Interviewer: The target is a leucine-rich repeat domain-containing protein from Bacteroides, possibly just one domain of it: MIGCKYVTCTSLKKVILPQSVETIGDMAFYQCISLEQIELPRNLKKLGDKTFKDCVKLQGITFPEGLVEIPHGCISGCHRINKIVIPKSVIKIGSFNDRYINSTLPNGEYIQKAPAIADFYFKSSTPPSFHRDCYMMNYGGKVHIPKGSITVYYNVIGDKVEYIEE

The starting design is a 73-residue minibinder: MAKYTFDVYPNEEDPDYIDVVGYDEDGDEVLRAEMTRDDYGSLPEQLGIVLALVYIPDEEVELSASPIRPRPR

This is the structural model for those sequences.
Amino acid sequence: MIGCKYVTCTSLKKVILPQSVETIGDMAFYQCISLEQIELPRNLKKLGDKTFKDCVKLQGITFPEGLVEIPHGCISGCHRINKIVIPKSVIKIGSFNDRYINSTLPNGEYIQKAPAIADFYFKSSTPPSFHRDCYMMNYGGKVHIPKGSITVYYNVIGDKVEYIEE
Amino acid sequence: MAKYTFDVYPNEEDPDYIDVVGYDEDGDEVLRAEMTRDDYGSLPEQLGIVLALVYIPDEEVELSASPIRPRPR
């Protein structure tokens, strides 16, 4: 079965990677349509673009402290995620949303990108840099930030989201 | 060429699923997974792609899986 370039991981429900893994490549879990749970390694430093794109059953993901960037499309199409915690170590966020994504999944199901309602929780009082096409309002939820940080977050994310200081 | 083997067990909570533990050629654990039992025949192919993208991008991999085994103690 080696060399079939059109096989996707449609059967994978849960994955645990060893804590020693520091890098996960681009699209490693792309369209893992049965994936409900993943435990990311504690020592993870880098994720690839679109790592979990179209993981339509993924219920949540915990980004570990030490991760520096959340790359483009990393959780795009993860419609069941309603809470996204951004660790203090993350200083750069790519675009999470490929607006108007129309995909035929490996099981033949067609998806059109629907708004995922998700709250963001930023742990750092200093906001990360955001890619210019990072559309925070497309998640439909609130942006939770540390007390005293609203001015710096407003200057970076803007006025089209609701902020909750905590 | 990277070589991965998989030990396969019945899932303790749901008989429609299997538990999989993947190992590299040195015998070190590289992955744990729960997968549907109905796709057992495609298991090496599906997990091989994930392992290649996590551990050794752009390399070919060689894969094998055990029969479904009784749970170890």
């Amino acid at each position: 079965m080696i060399g079939c370039k059109y096989v996707t991981c449609t059967s994978l429900k849960k994955v645990i990677l060893p804590q020693s893994v520091e890098t996960i490549g681009d699209m490693a879990f792309y369209q893992c349509i049965s994936l409900e749970q993943i435990e990311l390694p504690r020592n993870l430093k880098k994720l690839g673009d679109k790592t979990f794109k179209d993981c339509v059953k993924l219920q949540g993901i915990t980004f570990p402290e030490g991760l520096v960037e959340i790359p483009h499309g990393c959780i795009s199409g993860c419609h069941r995620i309603n809470k996204i915690v951004i660790p203090k170590s993350v200083i750069k966020i790519g675009s999470f949303n490929d607006r108007y994504i129309n995909s035929t999944l490996p099981n033949g199901e067609y998806i059109q990108k629907a708004p995922a309602i998700a709250d963001f929780y930023f742990k750092s009082s200093t906001p990360p840099s955001f890619h210019r096409d990072c559309y925070m309002m497309n998640y439909g939820g609130k942006v939770h930030i540390p007390k005293g940080s609203i001015t710096v977050y407003y200057n970076v994310i803007g006025d089209k989201v609701e902020y909750i200081e905590e | 060429m990277a070589k991965y083997t998989f030990d396969v067990y019945p899932n303790e909570e749901d008989p429609d699923y299997i538990d999989v533990v993947g190992y590299d050629e040195d015998g070190d654990e590289v992955l744990r997974a729960e997968m549907t039992r109905d796709d057992y025949g495609s298991l090496p192919e599906q997990l091989g792609i994930v392992l290649a993208l996590v551990y050794i991008p752009d390399e070919e991999v060689e894969l094998s899986a055990s029969p479904i085994r009784p749970r170890p103690r």

Where do they meet?

Designer: Near the target's N-terminus. The binder's third strand pairs with the target backbone between Ser11 and Ile16, while its helix lies against target Val7, Cys9, Val21, Ala28 and Phe29. All structures and binding outcomes here are computed, not measured. Each variant is compared with the parent, meaning the best design so far.

Interviewer: Take methionine in place of Val30 and tryptophan in place of Arg32, on the third strand. Val30 grazes target Leu17 and Pro18, and Arg32 shares a backbone hydrogen bond with target Ile16. These edits would impair recognition. True?

Designer: True, predicted recognition is impaired, and no reliable pose emerges. Added bulk may disturb the strand pairing, but neither edit can be singled out.

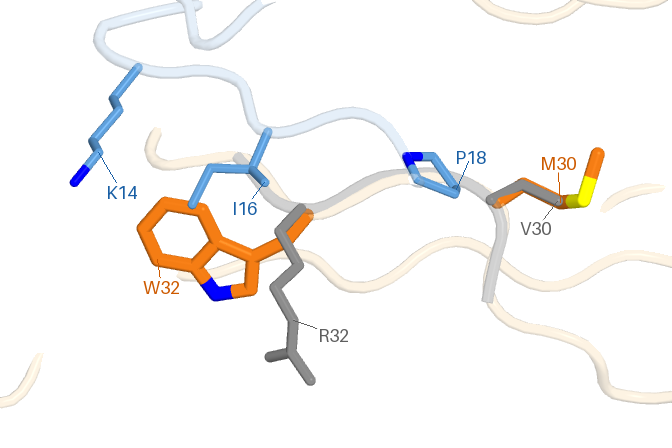
Methionine in place of Val30 and tryptophan in place of Arg32, with old side chains gray, new ones orange, and target Lys14, Ile16 and Pro18 blue. Only one of the repeated predictions is pictured each time, with dashes for its possible hydrogen bonds; the text follows the consensus of the predictions, so the two can differ.

Interviewer: On that strand, Glu34 pairs with the backbone of target Lys13 and Lys14 and rests against Lys14. With valine in its place, would the binder lose grip?

Designer: No, its modelled grip stays about the same. Valine keeps the pairing and touches both lysines, suggesting the charge is dispensable.

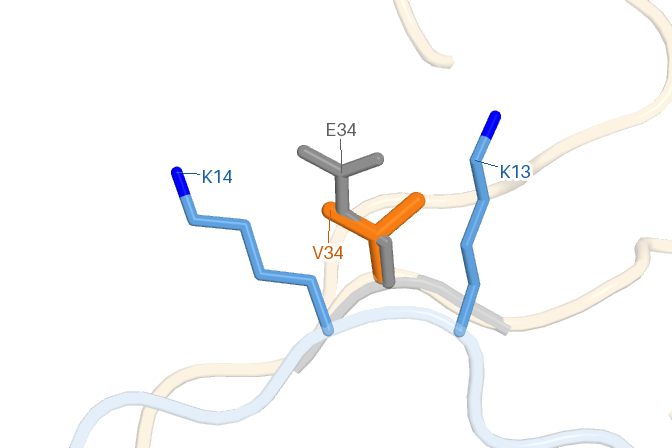
Valine in place of Glu34, beside target Lys13 and Lys14.

Interviewer: In the helix, Leu53 touches target Ala28 and shares a backbone hydrogen bond with target Gly25. With asparagine in its place, does binding go down?

Designer: No, predicted binding goes up, and this becomes the parent. Asparagine makes the same contacts, so they don't explain the gain.

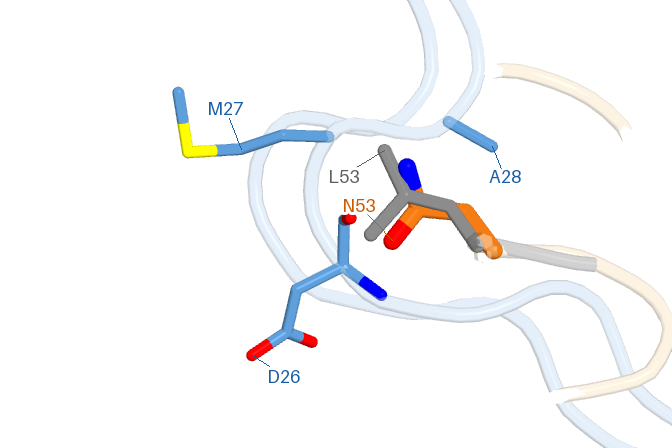
Asparagine in place of Leu53, near target Asp26, Met27 and Ala28.

Interviewer: Is the binder improved by histidine in place of Tyr17, a second-strand residue lying against target Lys13?

Designer: It appears not; predicted binding hardly changes. Histidine still touches that lysine, while binder Glu34 shifts from target Lys14 into a salt bridge with Lys13. Either ring seems adequate.

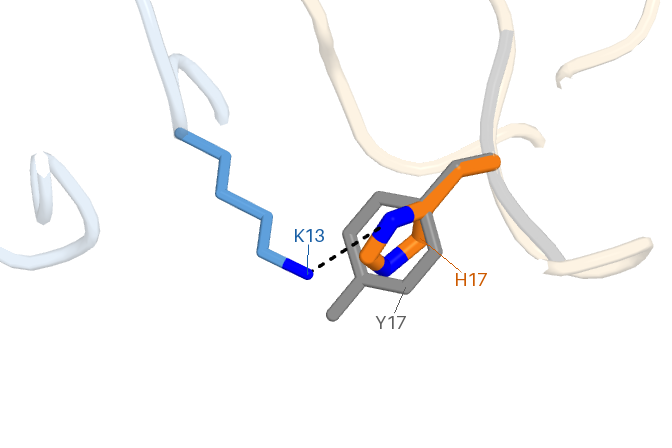
Histidine in place of Tyr17, beside target Lys13.

Interviewer: Thr36 pairs with the backbone of target Ser11, while Leu63, on the fourth strand, has no lasting target contact. Tell me whether alanine in place of each improves affinity.

Designer: Yes, computed affinity improves, and both edits carry forward. Ala36 keeps the backbone bond, and binder Val54 trades target Val21 for Phe29. The helix may sit better, though either edit could be responsible.

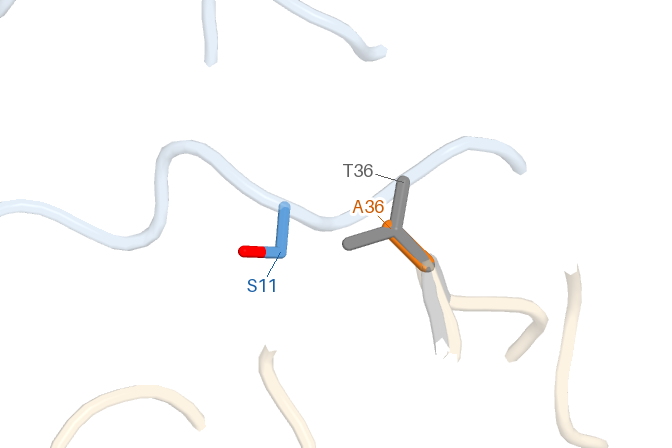
Alanine in place of Thr36, beside target Ser11.

Interviewer: Ala33, on the third strand, brushes target Leu12, Lys14 and Val15. Is glutamate in its place expected to increase affinity?

Designer: No, a large decrease is expected, with no dependable pose. A longer, charged side chain probably fits poorly beside the target's nonpolar leucine and valine.

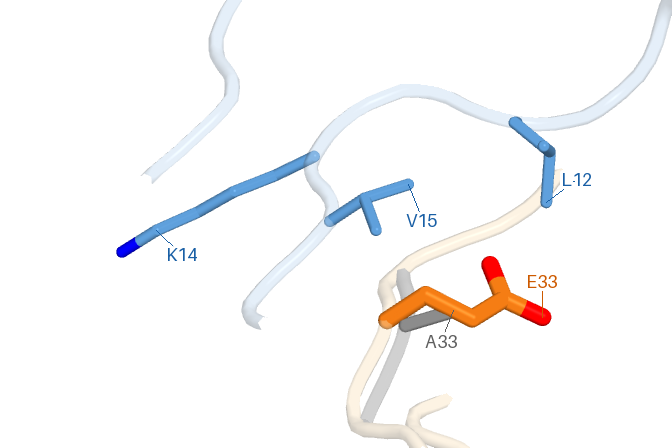
Glutamate in place of Ala33, near target Leu12, Lys14 and Val15.

Interviewer: In the helix, Asn53 contacts target Gly25 and Ala28, and Tyr55 covers target Val21. Alanine in place of Asn53 with glycine in place of Tyr55 would impair recognition. True?

Designer: True, predicted recognition suffers greatly. Ala53 keeps its contacts, but Gly55 loses target Val21, and binder Val54 moves from target Phe29 to Leu17. Swapping a ring for flexible glycine plausibly costs packing and helix stability, although the edits aren't separated.

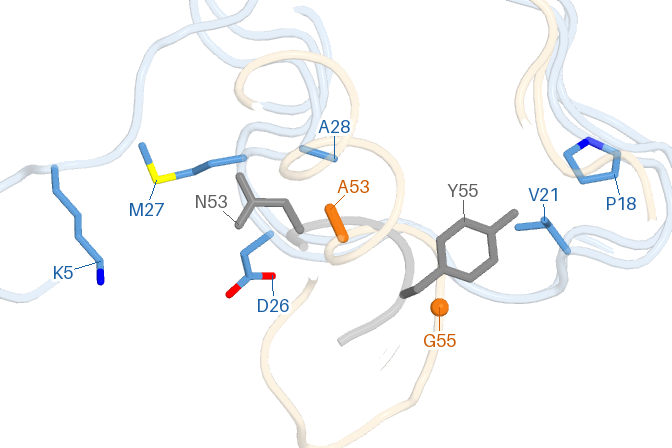
Alanine in place of Asn53 and glycine in place of Tyr55, near target Val21 and Ala28.

Interviewer: The helix's Leu47 sits against target Leu12. With glutamate in its place, would the binder lose grip?

Designer: Yes, its modelled grip loosens sharply, and its placement becomes uncertain. The likely cost is burying a charge where two leucines meet in the parent.

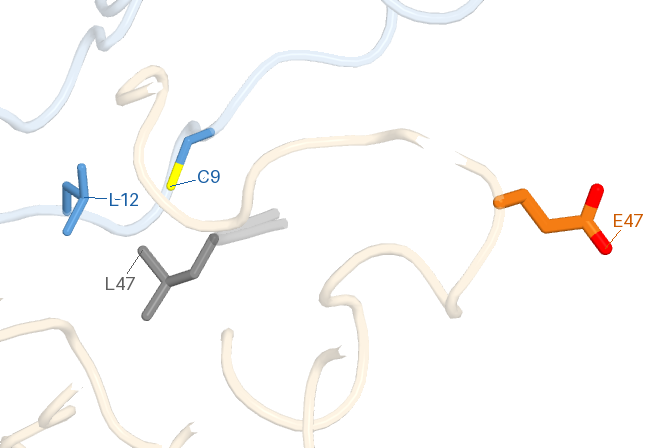
Glutamate in place of Leu47, overlaid on the parent's pose, near target Cys9 and Leu12.

Interviewer: Asp58, in a binder loop, makes no consistent target contact. With tryptophan in its place, does binding go down?

Designer: No, predicted binding stays about level. Tryptophan finds no stable contact either, so this position probably lies outside the interface.

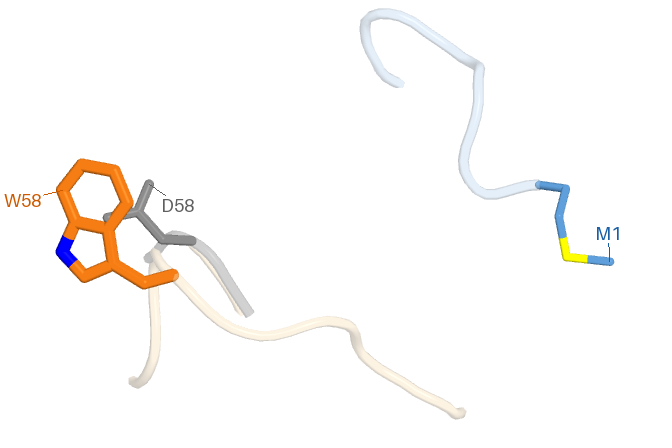
Tryptophan in place of Asp58, with target Met1.

Interviewer: Is the binder improved by tyrosine in place of Asp39, a loop residue that touches and hydrogen-bonds to target Ser11?

Designer: It appears not; the prediction is much the same. Tyrosine touches the serine without the hydrogen bond, and binder Ile56 meets target Gly25. That bond seems replaceable.

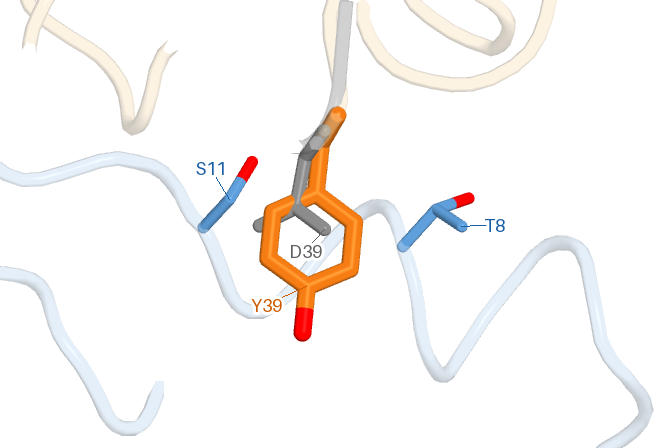
Tyrosine in place of Asp39, near target Thr8 and Ser11.

Interviewer: The helix's Gln46 touches target Cys9 and hydrogen-bonds to the backbone of target Thr10 and Ser11, plus that serine's side chain. Does phenylalanine in its place improve affinity?

Designer: No, computed affinity is roughly steady. The ring lies against target Val7 and Cys9, perhaps offsetting the lost hydrogen bonds. Binder Met35 and Val50 lose target Ser11 and Cys9 respectively, while binder Val54 gains target Leu17.

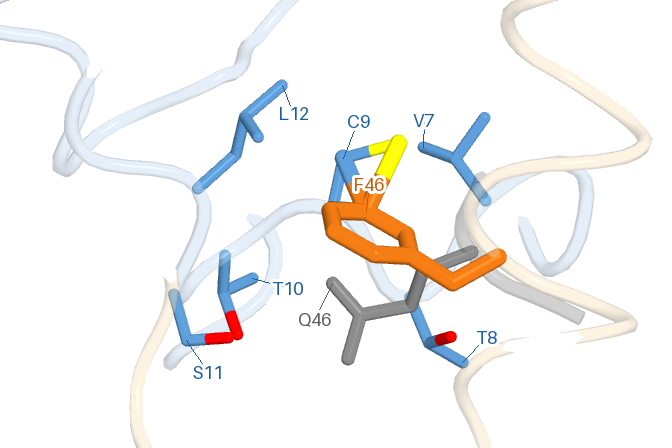
Phenylalanine in place of Gln46, near target Val7, Cys9, Thr10 and Ser11.

Interviewer: A helical turn along, Val50 meets target Cys9 and Phe29. Is leucine in its place expected to increase affinity?

Designer: No real change is expected. Leucine keeps both contacts, though binder Gln46 loses its bond to the backbone of target Ser11. There seems to be room for a slightly larger hydrophobic group.

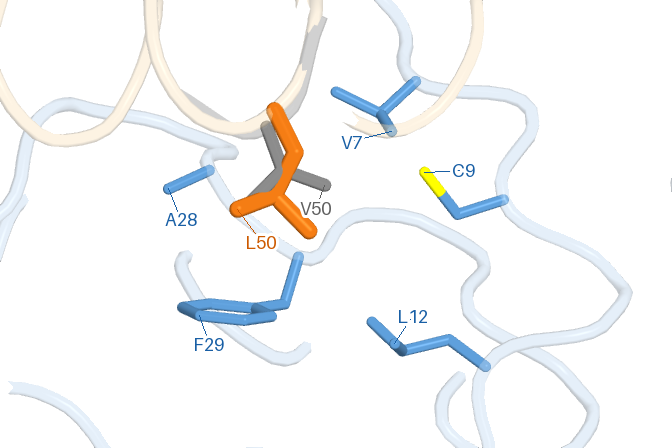
Leucine in place of Val50, near target Cys9 and Phe29.

Interviewer: The helix's Val54 nestles against target Ile24 and Phe29. Tryptophan in its place would impair recognition. True?

Designer: True, predicted recognition is severely impaired, with no convincing pose. The large ring probably overfills this hydrophobic space.

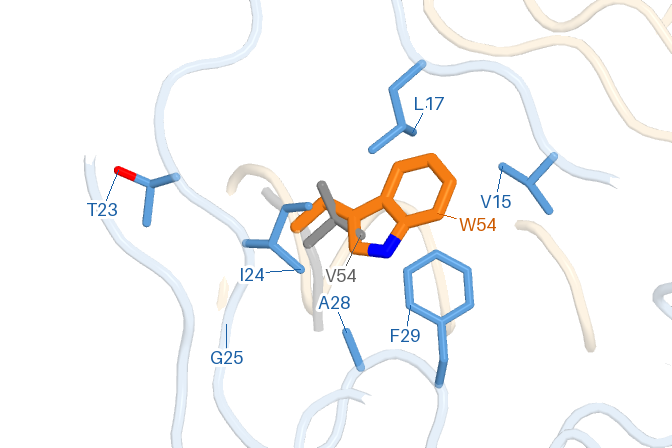
Tryptophan in place of Val54, near target Leu17, Ile24 and Phe29.

Interviewer: Met35, on the third strand, touches target Ser11 and Leu12, and the helix's Ile49 touches target Val7. With asparagine in place of Met35 and glutamate in place of Ile49, would the binder lose grip?

Designer: Yes, its modelled grip loosens. Asn35 moves to target Lys13 and Glu49 to target Thr8. Backbone bonds to target Ser11 and Lys13 disappear, despite new contacts at target Lys14, Val15 and Ile16. Losing hydrophobic support may shift the strand, but either edit could cause that.

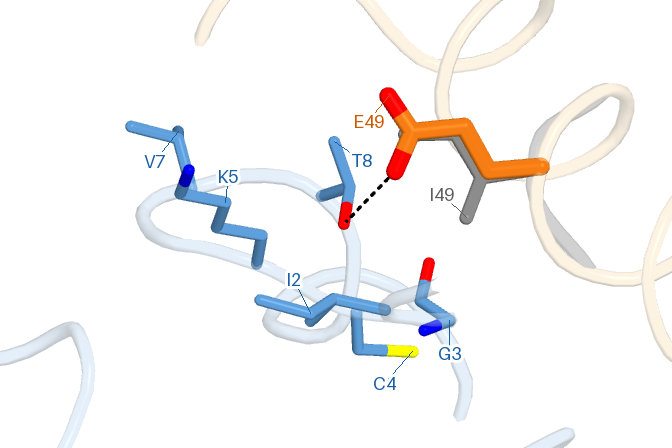
Glutamate in place of Ile49, near target Val7 and Thr8.

Interviewer: Arg32 pairs with target Ile16, and Val50 meets target Cys9 and Phe29. With tyrosine in place of Arg32 and asparagine in place of Val50, does binding go down?

Designer: Yes, predicted binding falls steeply. Tyr32 keeps the pairing and adds packing there. Asn50 exchanges its contacts for a hydrogen bond to the backbone of target Ala28, and binder Gln46 loses its bonds to the target backbone. I suspect the polar amide in a hydrophobic patch, though tyrosine may contribute.

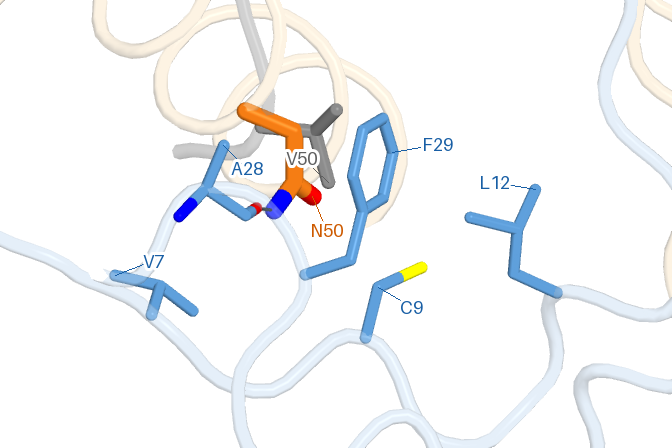
Asparagine in place of Val50, near target Cys9, Ala28 and Phe29.

Interviewer: Ala33 skims target Leu12, Lys14 and Val15, and Val54 contacts target Ile24 and Phe29. Is the binder improved by tyrosine in place of Ala33 with isoleucine in place of Val54?

Designer: It appears not; predicted binding is far worse, and the pose is unresolved. Crowding would fit the earlier results at both positions, but isoleucine's own effect is unknown.

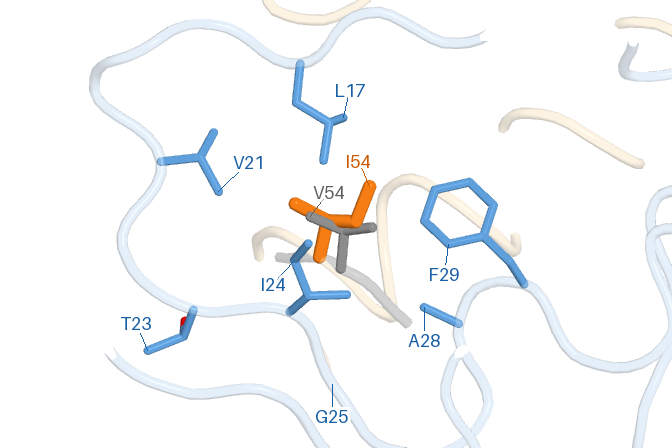
Isoleucine in place of Val54, near target Ile24 and Phe29.

Interviewer: Tell me whether serine in place of Ile49, which leans on target Val7, improves affinity.

Designer: Yes, computed affinity improves, making this the parent. Serine touches target Cys4 and Val7 and hydrogen-bonds to the backbone of both, while binder Ile56 reaches target Gly25. A small hydroxyl probably suits this target loop by satisfying backbone groups that isoleucine cannot.

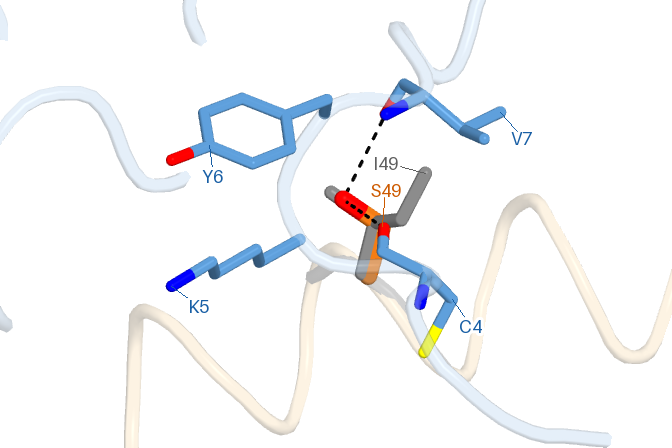
Serine in place of Ile49, beside target Cys4 and Val7.

Interviewer: Glu62, on the fourth strand, only just reaches target Met1. Is phenylalanine in its place expected to increase affinity?

Designer: No, a decrease is expected. The contact stays marginal, and binder Ile56 loses target Gly25. Those changes offer no clear explanation.

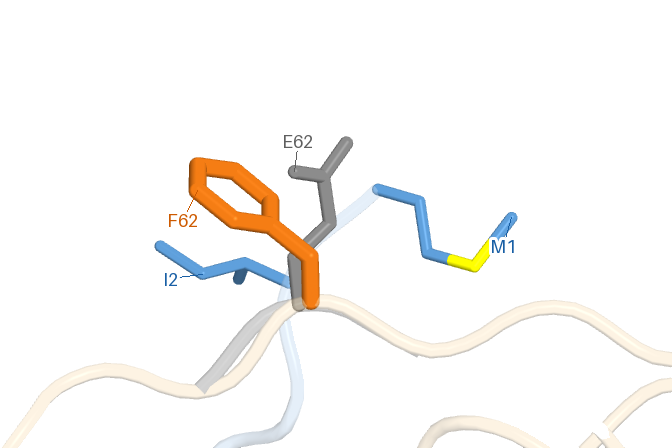
Phenylalanine in place of Glu62, near target Met1 and Ile2.

Interviewer: Which design is best overall?

Designer: The one with alanine in place of Thr36 and Leu63, serine in place of Ile49 and asparagine in place of Leu53. It is predicted to bind far better than the start, with a confidently modelled interface: MAKYTFDVYPNEEDPDYIDVVGYDEDGDEVLRAEMARDDYGSLPEQLGSVLANVYIPDEEVEASASPIRPRPR

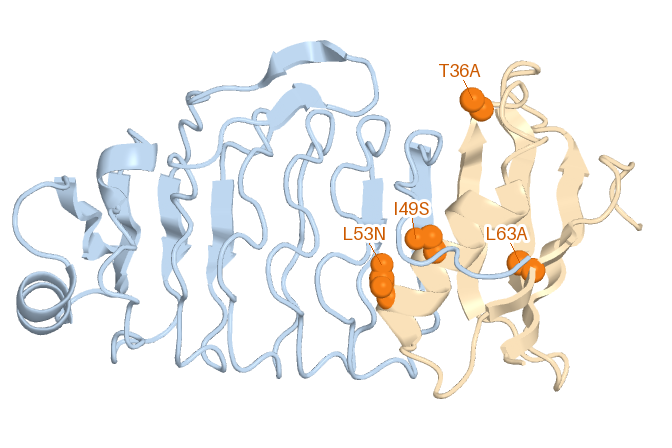
The final complex, with the target pale blue, the binder pale orange and side chains that differ from the start as orange spheres.

Interviewer: What does this target want from a binder?

Designer: The predictions favor a paired strand beside a closely fitted helix. Binder positions 32, 34 and 36 bond through their backbones, with glutamate or valine serving at 34 and small alanine preferred at 33.

In the helix, they favor hydrophobic packing: Leu47 against target Leu12, valine or leucine at 50 against target Cys9 and Phe29, and compact Val54 against target Ile24 and Phe29. Polar residues help at particular spots, with Ser49 bonding to the target's loop backbone and asparagine preferred to leucine at 53. Binder positions 17, 39, 46 and 58 tolerate the alternatives tried, without gain.

They argue against glutamate at binder positions 33 or 47, tryptophan at 54 and phenylalanine at 62. Less certainly, because those edits come in pairs, they favor keeping the binder's Val30, Arg32, Met35 and Tyr55, and keeping position 50 nonpolar.